# Mutating a minibinder against a CTAG/PCC1 family protein

The target is a CTAG/PCC1 family protein from Candidatus Lokiarchaeota archaeon.

Target sequence: MENQNFFSIESQVVIKFSNPNLCNIAYQSFLPDFNTKLSPRSKITMDKNNSSLIFNINSNDITAFRASINEIINNFRIFDHTLEIYNPM

Starting binder: DTATITATLDVTITIEVEELDDGIYLITITIKGTIYFESSNGNSYIIENTAIIYKYIPGPDDDGELDEEIEEPGDKAPEIVAAFLAFFIDLN

The predicted pose of the binder on its target:
């Protein structure tokens, strides 16, 4: 497990919503997974502005990075499917 | 109907090599992806992802590695691209 080359990934994922209310609902839905989550191998922060969710990811290896992306994707998929069933208008 | 209506993916990859100090090199790979997503419920989303990969190569143990071309991002880029594609596939 000796790594002779330094490797780092910085990533930003921005999800832009059509309106601030939808963004806020999504933000509340994501909070449990992202508000208190800290990992030594990957750091994810989630911020909200008016109509966007902003995720900043810092990872030291590709596996941790992919896991972080998958977590964002899974939360978004669940949120979008919930909107389709719930139809919050 | 539970399927997404449309999704468009734009991807760009940029590679830079910088000598930071004697025999120390920084390879920076920038991958930008944009997904324009429109759900069947009428909502639209724009999902932007920027990934910057930093790799330090301690010279001078491998003096010829910079001469091997700056195209070695292929060793790491496929997994980053796969992460973007998974984002896209899961939304479709």
């Amino acid at each position: 497990m000796e790594n002779q080359n330094f490797f780092s990934i910085e990533s930003q994922v921005v999800i832009k919503f059509s309106n601030p209310n939808l963004c806020n609902i999504a933000y509340q839905s994501f909070l449990p997974d992202f508000n208190t989550k800290l990992s030594p191998r990957s750091k994810i922060t989630m911020d909200k502005n008016n109509s966007s969710l902003i995720f900043n990811i810092n990872s030291n290896d590709i596996t941790a990075f992919r896991a972080s992306i998958n977590e964002i994707i899974n939360n978004f998929r669940i949120f979008d499917h919930t909107l389709e069933i719930y139809n919050p208008m | 109907d539970t399927a997404t209506i449309t999704a468009t993916l734009d991807v760009t990859i940029t590679i830079e090599v910088e000598e930071l100090d004697d025999g120390i090199y920084l390879i920076t790979i920038t991958i930008k992806g944009t997904i324009y997503f429109e759900s069947s419920n009428g909502n639209s989303y724009i999902i932007e992802n920027t990934a910057i990969i930093y790799k330090y190569i301690p010279g001078p143990d491998d003096d010829g590695e910079l001469d091997e071309e700056i195209e070695e991002p292929g060793d790491k880029a496929p997994e980053i691209v796969a992460a973007f594609l998974a984002f896209f596939i899961d939304l479709n």

All structures and outcomes here are computed, and none is measured.

## 1. T50Q

Binder Thr50, in strand 3, makes backbone hydrogen bonds with target Ser11 and Gln12. What does the longer glutamine do here?

Result: The variant is predicted to bind more weakly than the starting design, which remains the incumbent. Its placement is too uncertain to read contacts from. Threonine's branched side chain favors strands, so it may help hold this backbone pairing.

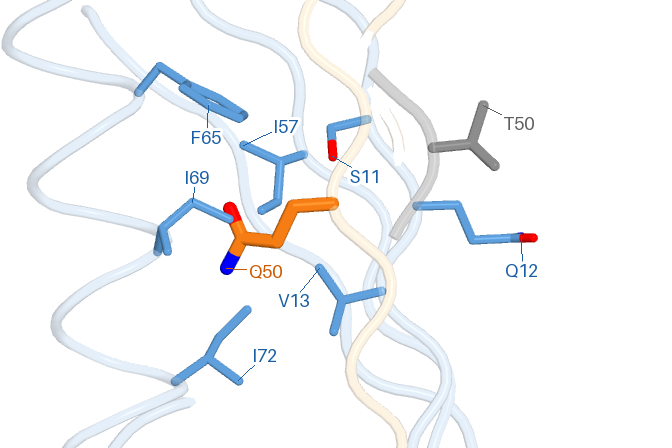
T50Q overlaid on the earlier pose near target Ser11 and Gln12, with the old side chain gray, the new one orange and target residues blue. Dashes in these pictures mark polar contacts in a single prediction; the description keeps to bonds found in a majority of the models.

## 2. S40T

Ser40, in a binder loop, hydrogen-bonds to target Glu84. How does threonine compare?

Result: Predicted affinity is about the same, and the incumbent stays. Thr40 keeps the hydrogen bond, suggesting that either small hydroxyl side chain serves.

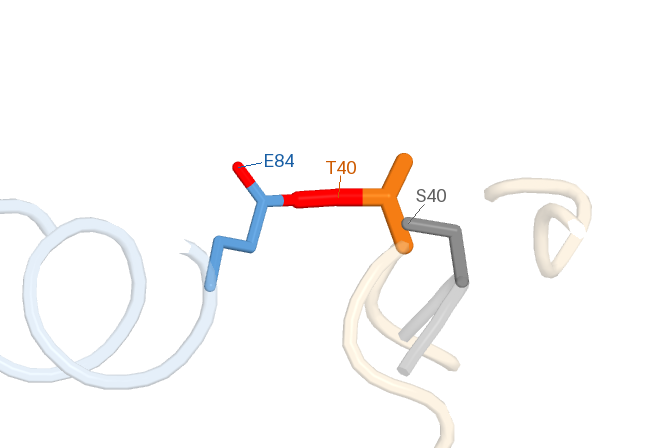
S40T beside target Glu84.

## 3. Y56I

Binder Tyr56, in strand 3, pairs its backbone with target Phe6 and rests against that residue. What happens when isoleucine replaces the ring?

Result: Y56I is expected to enhance affinity and joins the incumbent. Ile56 makes the same contacts, so they do not explain the gain. Isoleucine's preference for strands may contribute.

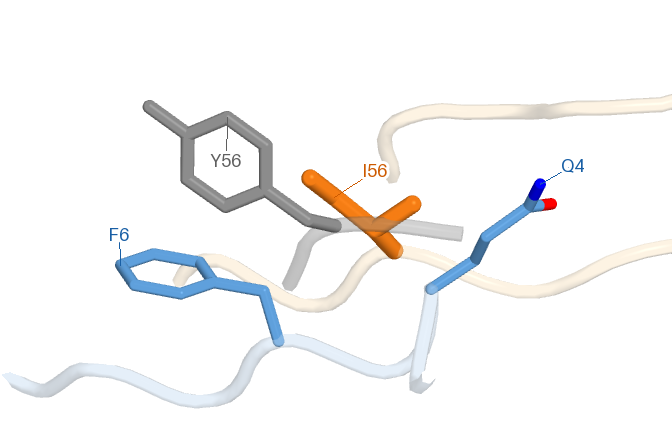
Y56I with target Gln4 and Phe6.

## 4. Y45T

In strand 3, binder Tyr45 lies against target Phe17 and Phe76 and hydrogen-bonds to target Asp80. What is the effect of threonine?

Result: Predicted affinity is much lower, and the mutation is dropped. No reliable bound structure emerges. Threonine is probably too short to fill the space between the target's rings or to reach its Asp80.

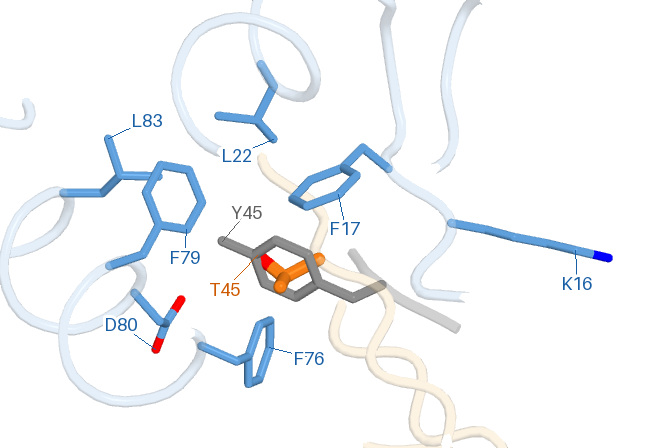
Y45T overlaid on the earlier pose among target Phe17, Phe76 and Asp80.

## 5. P73L

Pro73, in the binder's helix, has no consistent contact with the target. What does leucine change?

Result: This variant is predicted to bind far more tightly and becomes the incumbent. Leu73 packs against target Phe7, while binder Lys55 and Ala83 gain contacts with target Asn5 and Ile69, respectively. Binder Ile47 loses target Phe76, and binder Asn49 loses its hydrogen bond to target Ser11. Covering the Phe7 ring with a hydrophobic side chain is a likely benefit, and removing proline may also settle the helix.

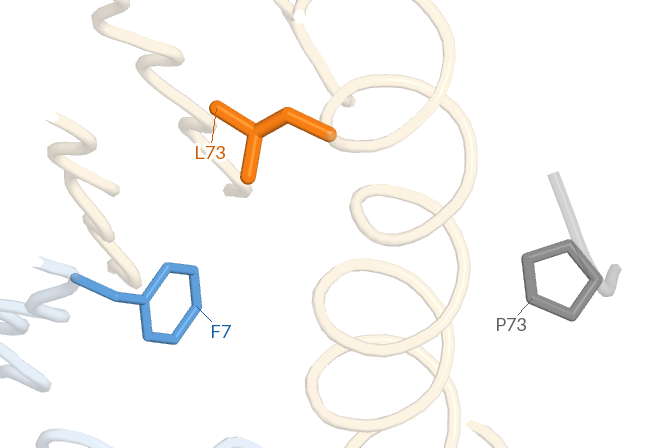
P73L beside target Phe7, with the old binder overlaid on the new pose.

## 6. Y45F

Binder Tyr45 touches target Phe17 and Phe76, and its hydroxyl bonds to target Asp80. How does the ring fare without that hydroxyl?

Result: Y45F is computed to be unfavorable, so tyrosine stays. Phe45 keeps both aromatic neighbors and adds target Leu22 and Phe79, but cannot hydrogen-bond to Asp80. Binder Ser39 and Asn41 also lose their bonds to that carboxylate. With the larger predicted loss for threonine, this suggests that the ring supplies packing while the hydroxyl organizes a polar network.

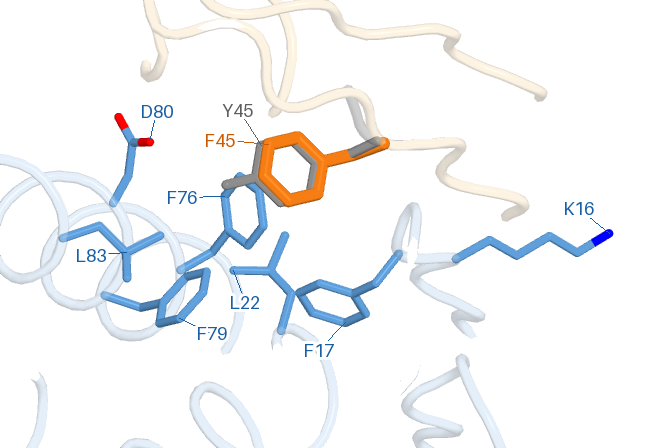
Y45F among target Phe17, Leu22, Phe76, Phe79 and Asp80.

## 7. D90I

Asp90, in the binder's helix, touches target Ile73, and its backbone hydrogen-bonds to target Arg77. What follows from a hydrophobic replacement?

Result: Predicted affinity barely moves, and D90I is not kept. Ile90 lies against both target residues but lacks the hydrogen bond, so added packing may simply offset lost polar contact.

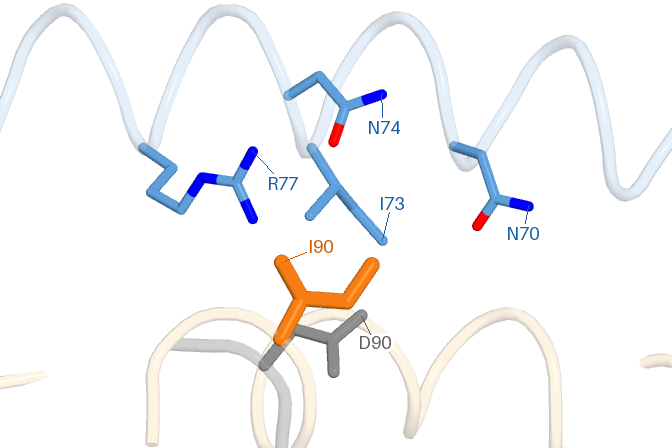
D90I near target Ile73 and Arg77.

## 8. A82T

Ala82, in the binder's helix, only grazes target Arg66. What does the larger, polar threonine do?

Result: The mutation is computed to be neutral, leaving the incumbent in place. Thr82 makes no lasting target contact, so this position probably contributes little to the interface.

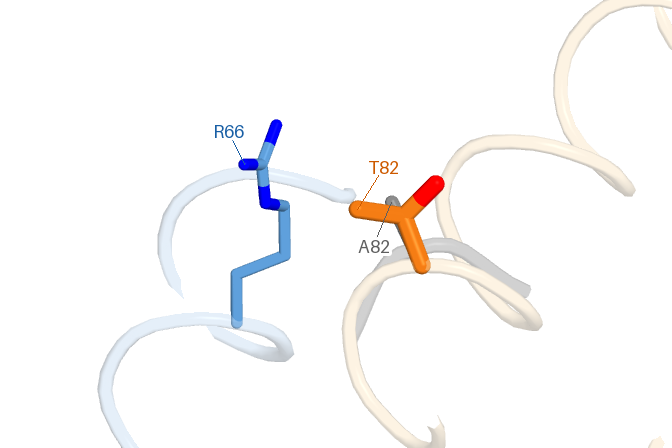
A82T near target Arg66.

## 9. D1N

The binder's terminal Asp1 sits near target Glu84, which is also negative. Does removing the side chain's charge matter?

Result: The variant is predicted to bind about as tightly and is set aside. Asn1 has no regular partner, though binder Tyr45 and Ile80 pick up target Phe79 and Ile62, respectively. Repulsion at a presumably mobile chain end may cost little.

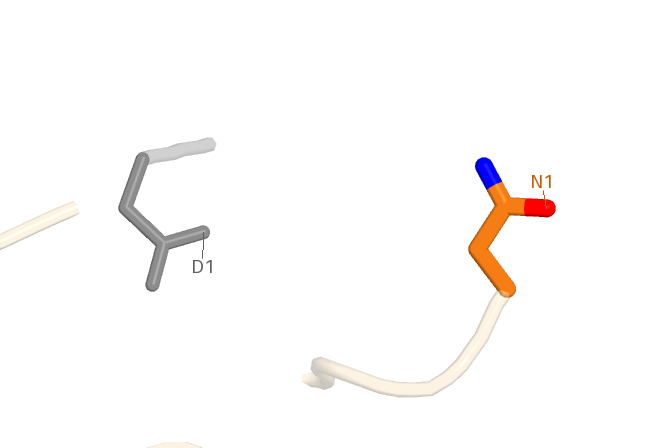
D1N with the old binder overlaid on the new pose and no target residue near enough to draw.

## 10. N49S

Binder Asn49, in strand 3, rests against target Val13. How does the smaller serine compare?

Result: Expected affinity is essentially unchanged, so asparagine stays. Ser49 just brushes target Gln12 and Val13, while binder Ile80 and Phe84 gain hydrophobic contacts. These may compensate, or the asparagine may add little.

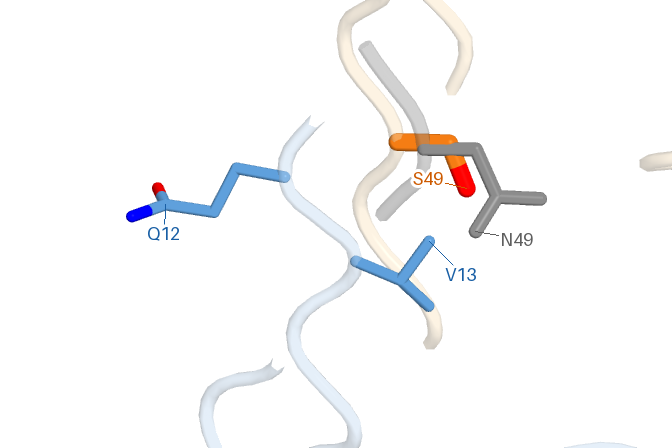
N49S beside target Gln12 and Val13.

## 11. A51T

Binder Ala51, in strand 3, makes slight contact with target Glu10, Ser11 and Phe65. What does threonine bring?

Result: A51T is computed to make little difference and is not adopted. Thr51 touches and hydrogen-bonds to target Ser11, but binder Thr50 loses its backbone bond to the same residue. One bond appears to be traded for another.

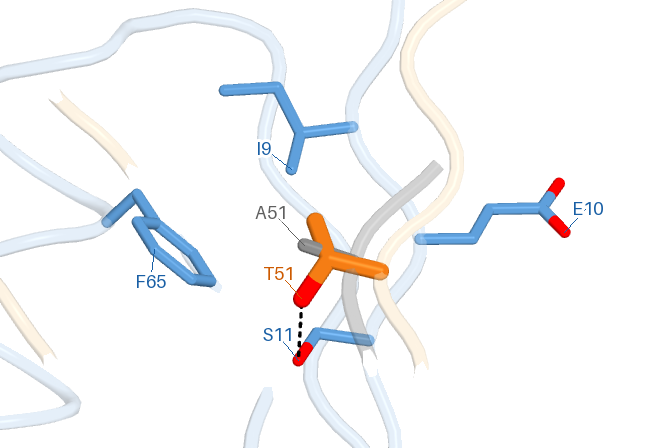
A51T among target Glu10, Ser11 and Phe65.

## 12. I57V

Binder Ile57, in strand 3, lies against target Asn5. What happens with valine, one carbon smaller?

Result: Predicted affinity is higher, and I57V enters the incumbent. Val57 has no persistent target contact. Binder Lys55 now touches target Phe6, while binder Ile56 loses both packing and backbone pairing with it. Binder Glu79 gains a salt bridge to target Arg66. Any benefit therefore seems indirect, perhaps from a small shift in how the binder sits.

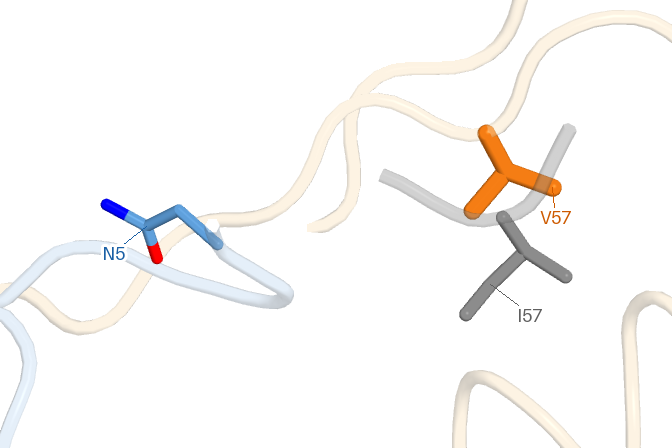
I57V near target Asn5.

## 13. Y54R

In strand 3, binder Tyr54 pairs its backbone with target Ser8, covers target Ser8 and Glu10, and hydrogen-bonds to the latter. How does a positive arginine fare?

Result: Y54R is expected to reduce affinity and is discarded. Arg54 keeps the backbone pairing and forms a salt bridge with Glu10, but the ring's packing is gone. Target Phe6 also switches from binder Lys55 back to Ile56. An exposed charge pair apparently cannot replace a flat ring across the strand.

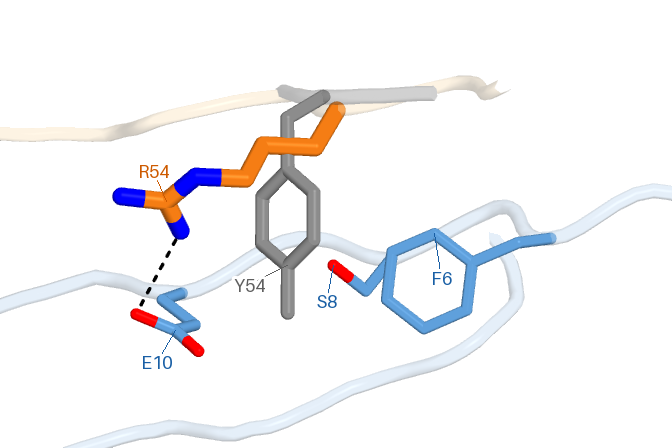
Y54R with target Phe6, Ser8 and Glu10.

## 14. S39T

Binder Ser39, in strand 2, hydrogen-bonds to target Asp80. What does an added methyl group do?

Result: The variant is predicted to bind more weakly, so serine stays. Thr39 touches Asp80 without hydrogen-bonding, and binder Asn41 loses its bonds to that residue too. The methyl probably crowds a closely fitted polar cluster.

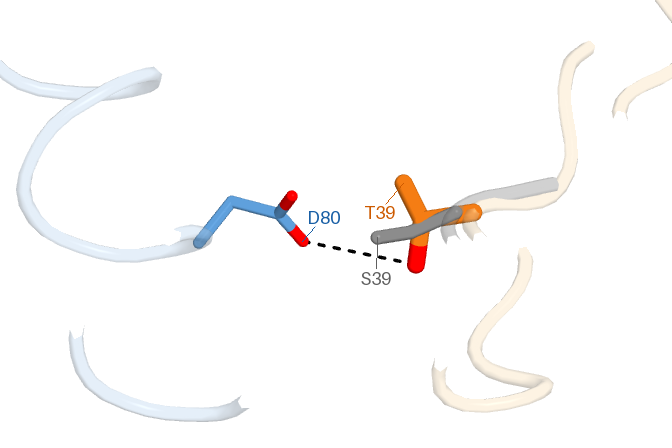
S39T beside target Asp80.

## 15. N41R

Asn41, in a binder loop, hydrogen-bonds to the side chain and backbone of target Asp80 and touches target Glu84. How does arginine fare among these acids?

Result: N41R is computed to be unfavorable, and the incumbent stands. Arg41 forms a salt bridge with Glu84 but gives up the Asp80 bonds, and binder Ser40 loses its bond to Glu84. The short amide's geometry seems to matter more than complementary charge.

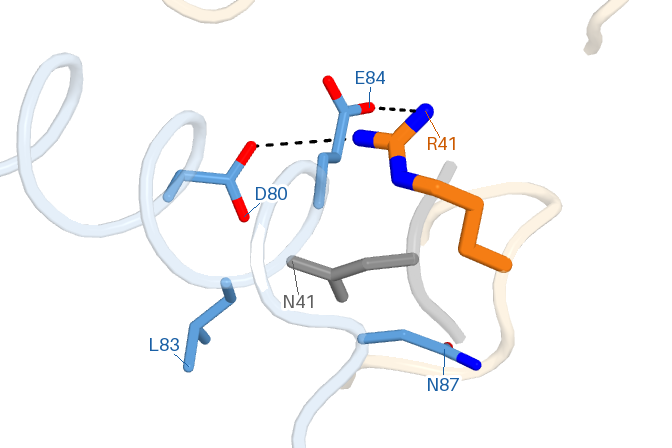
N41R near target Asp80 and Glu84.

## 16. N43R

Binder Asn43, in strand 3, sits against target Leu22. What is the effect of a long, charged side chain?

Result: Predicted affinity is lower, and asparagine is retained. Arg43 leaves Leu22 for target Leu83 and finds no salt bridge, while contacts around target Phe6 rearrange. A charge may be poorly suited to these leucines, though the contacts give no firm explanation.

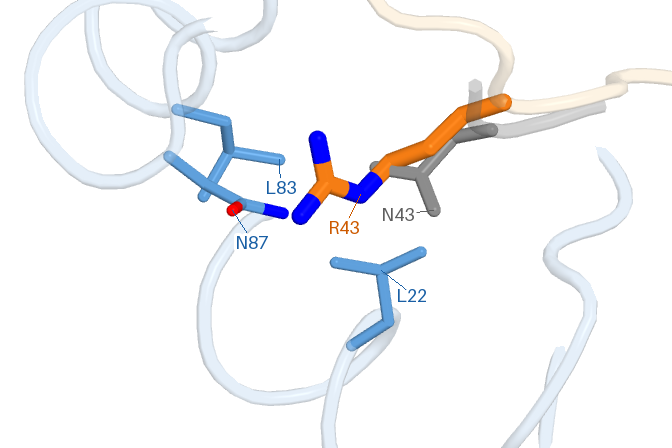
N43R near target Leu22 and Leu83.

## 17. I53L

Binder Ile53, in strand 3, packs against target Phe7. Does the different branching of leucine matter?

Result: Expected affinity is similar, and the incumbent is unchanged. Leu53 keeps the contact, suggesting that either hydrophobic shape fits.

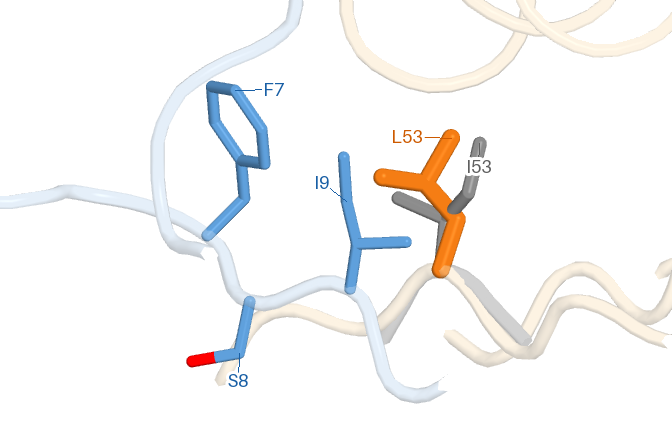
I53L beside target Phe7 and Ile9.

## 18. K76D

Lys76, in the binder's helix, lies against target Phe7. What happens with the short, negative aspartate?

Result: K76D is expected to reduce affinity and is left out. Asp76 touches target Ile62 instead of Phe7. Binder Tyr54 loses its hydrogen bond to target Glu10, and target Phe6 switches from binder Lys55 to Ile56. Lysine's long carbon chain and positive charge probably suit the aromatic ring better than a carboxylate does.

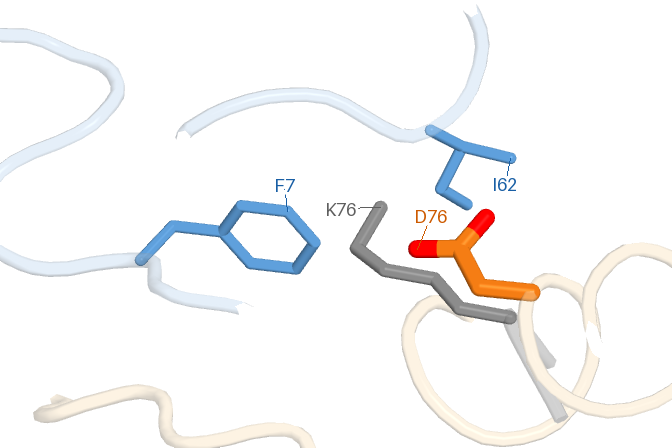
K76D with target Phe7 and Ile62.

## What this target wants from a binder

The best design carries Y56I/I57V/P73L. It has a confidently modelled interface and is predicted to bind far more tightly than the starting design.

Final binder: DTATITATLDVTITIEVEELDDGIYLITITIKGTIYFESSNGNSYIIENTAIIYKIVPGPDDDGELDEEIEELGDKAPEIVAAFLAFFIDLN

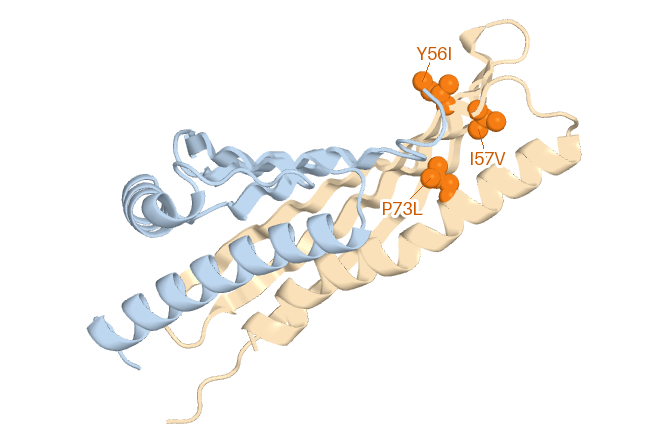
The final complex, with the target pale blue, the binder pale orange and the changed side chains as orange spheres.

The predictions favor a binder strand paired along target Ser8 to Lys16, with threonine at binder position 50 and tyrosine at 54. Farther along, the binder does better with isoleucine at 56 and valine at 57, for less clear reasons. Beside the strand, the helix covers target Ile62, Phe65, Ile69 and Ile73.

Target Phe7 is best surrounded by nonpolar surface, supplied by binder Leu73, the long chain of Lys76, and isoleucine or leucine at 53. Binder Tyr45 appears to need both its ring, for target Phe17 and Phe76, and its hydroxyl, for target Asp80. Binder Ser39 and Asn41 complete that polar network, and serine or threonine at 40 bonds to target Glu84.

The predictions argue against shrinking binder Tyr45 or removing its hydroxyl, adding bulk at 39, and using glutamine at 50, proline at 73 or aspartate at 76. Arginine is disfavored at 41, 43 and 54, even where it makes a salt bridge. Binder positions 1, 49, 51, 82 and 90 tolerate the substitutions tried, with no predicted gain.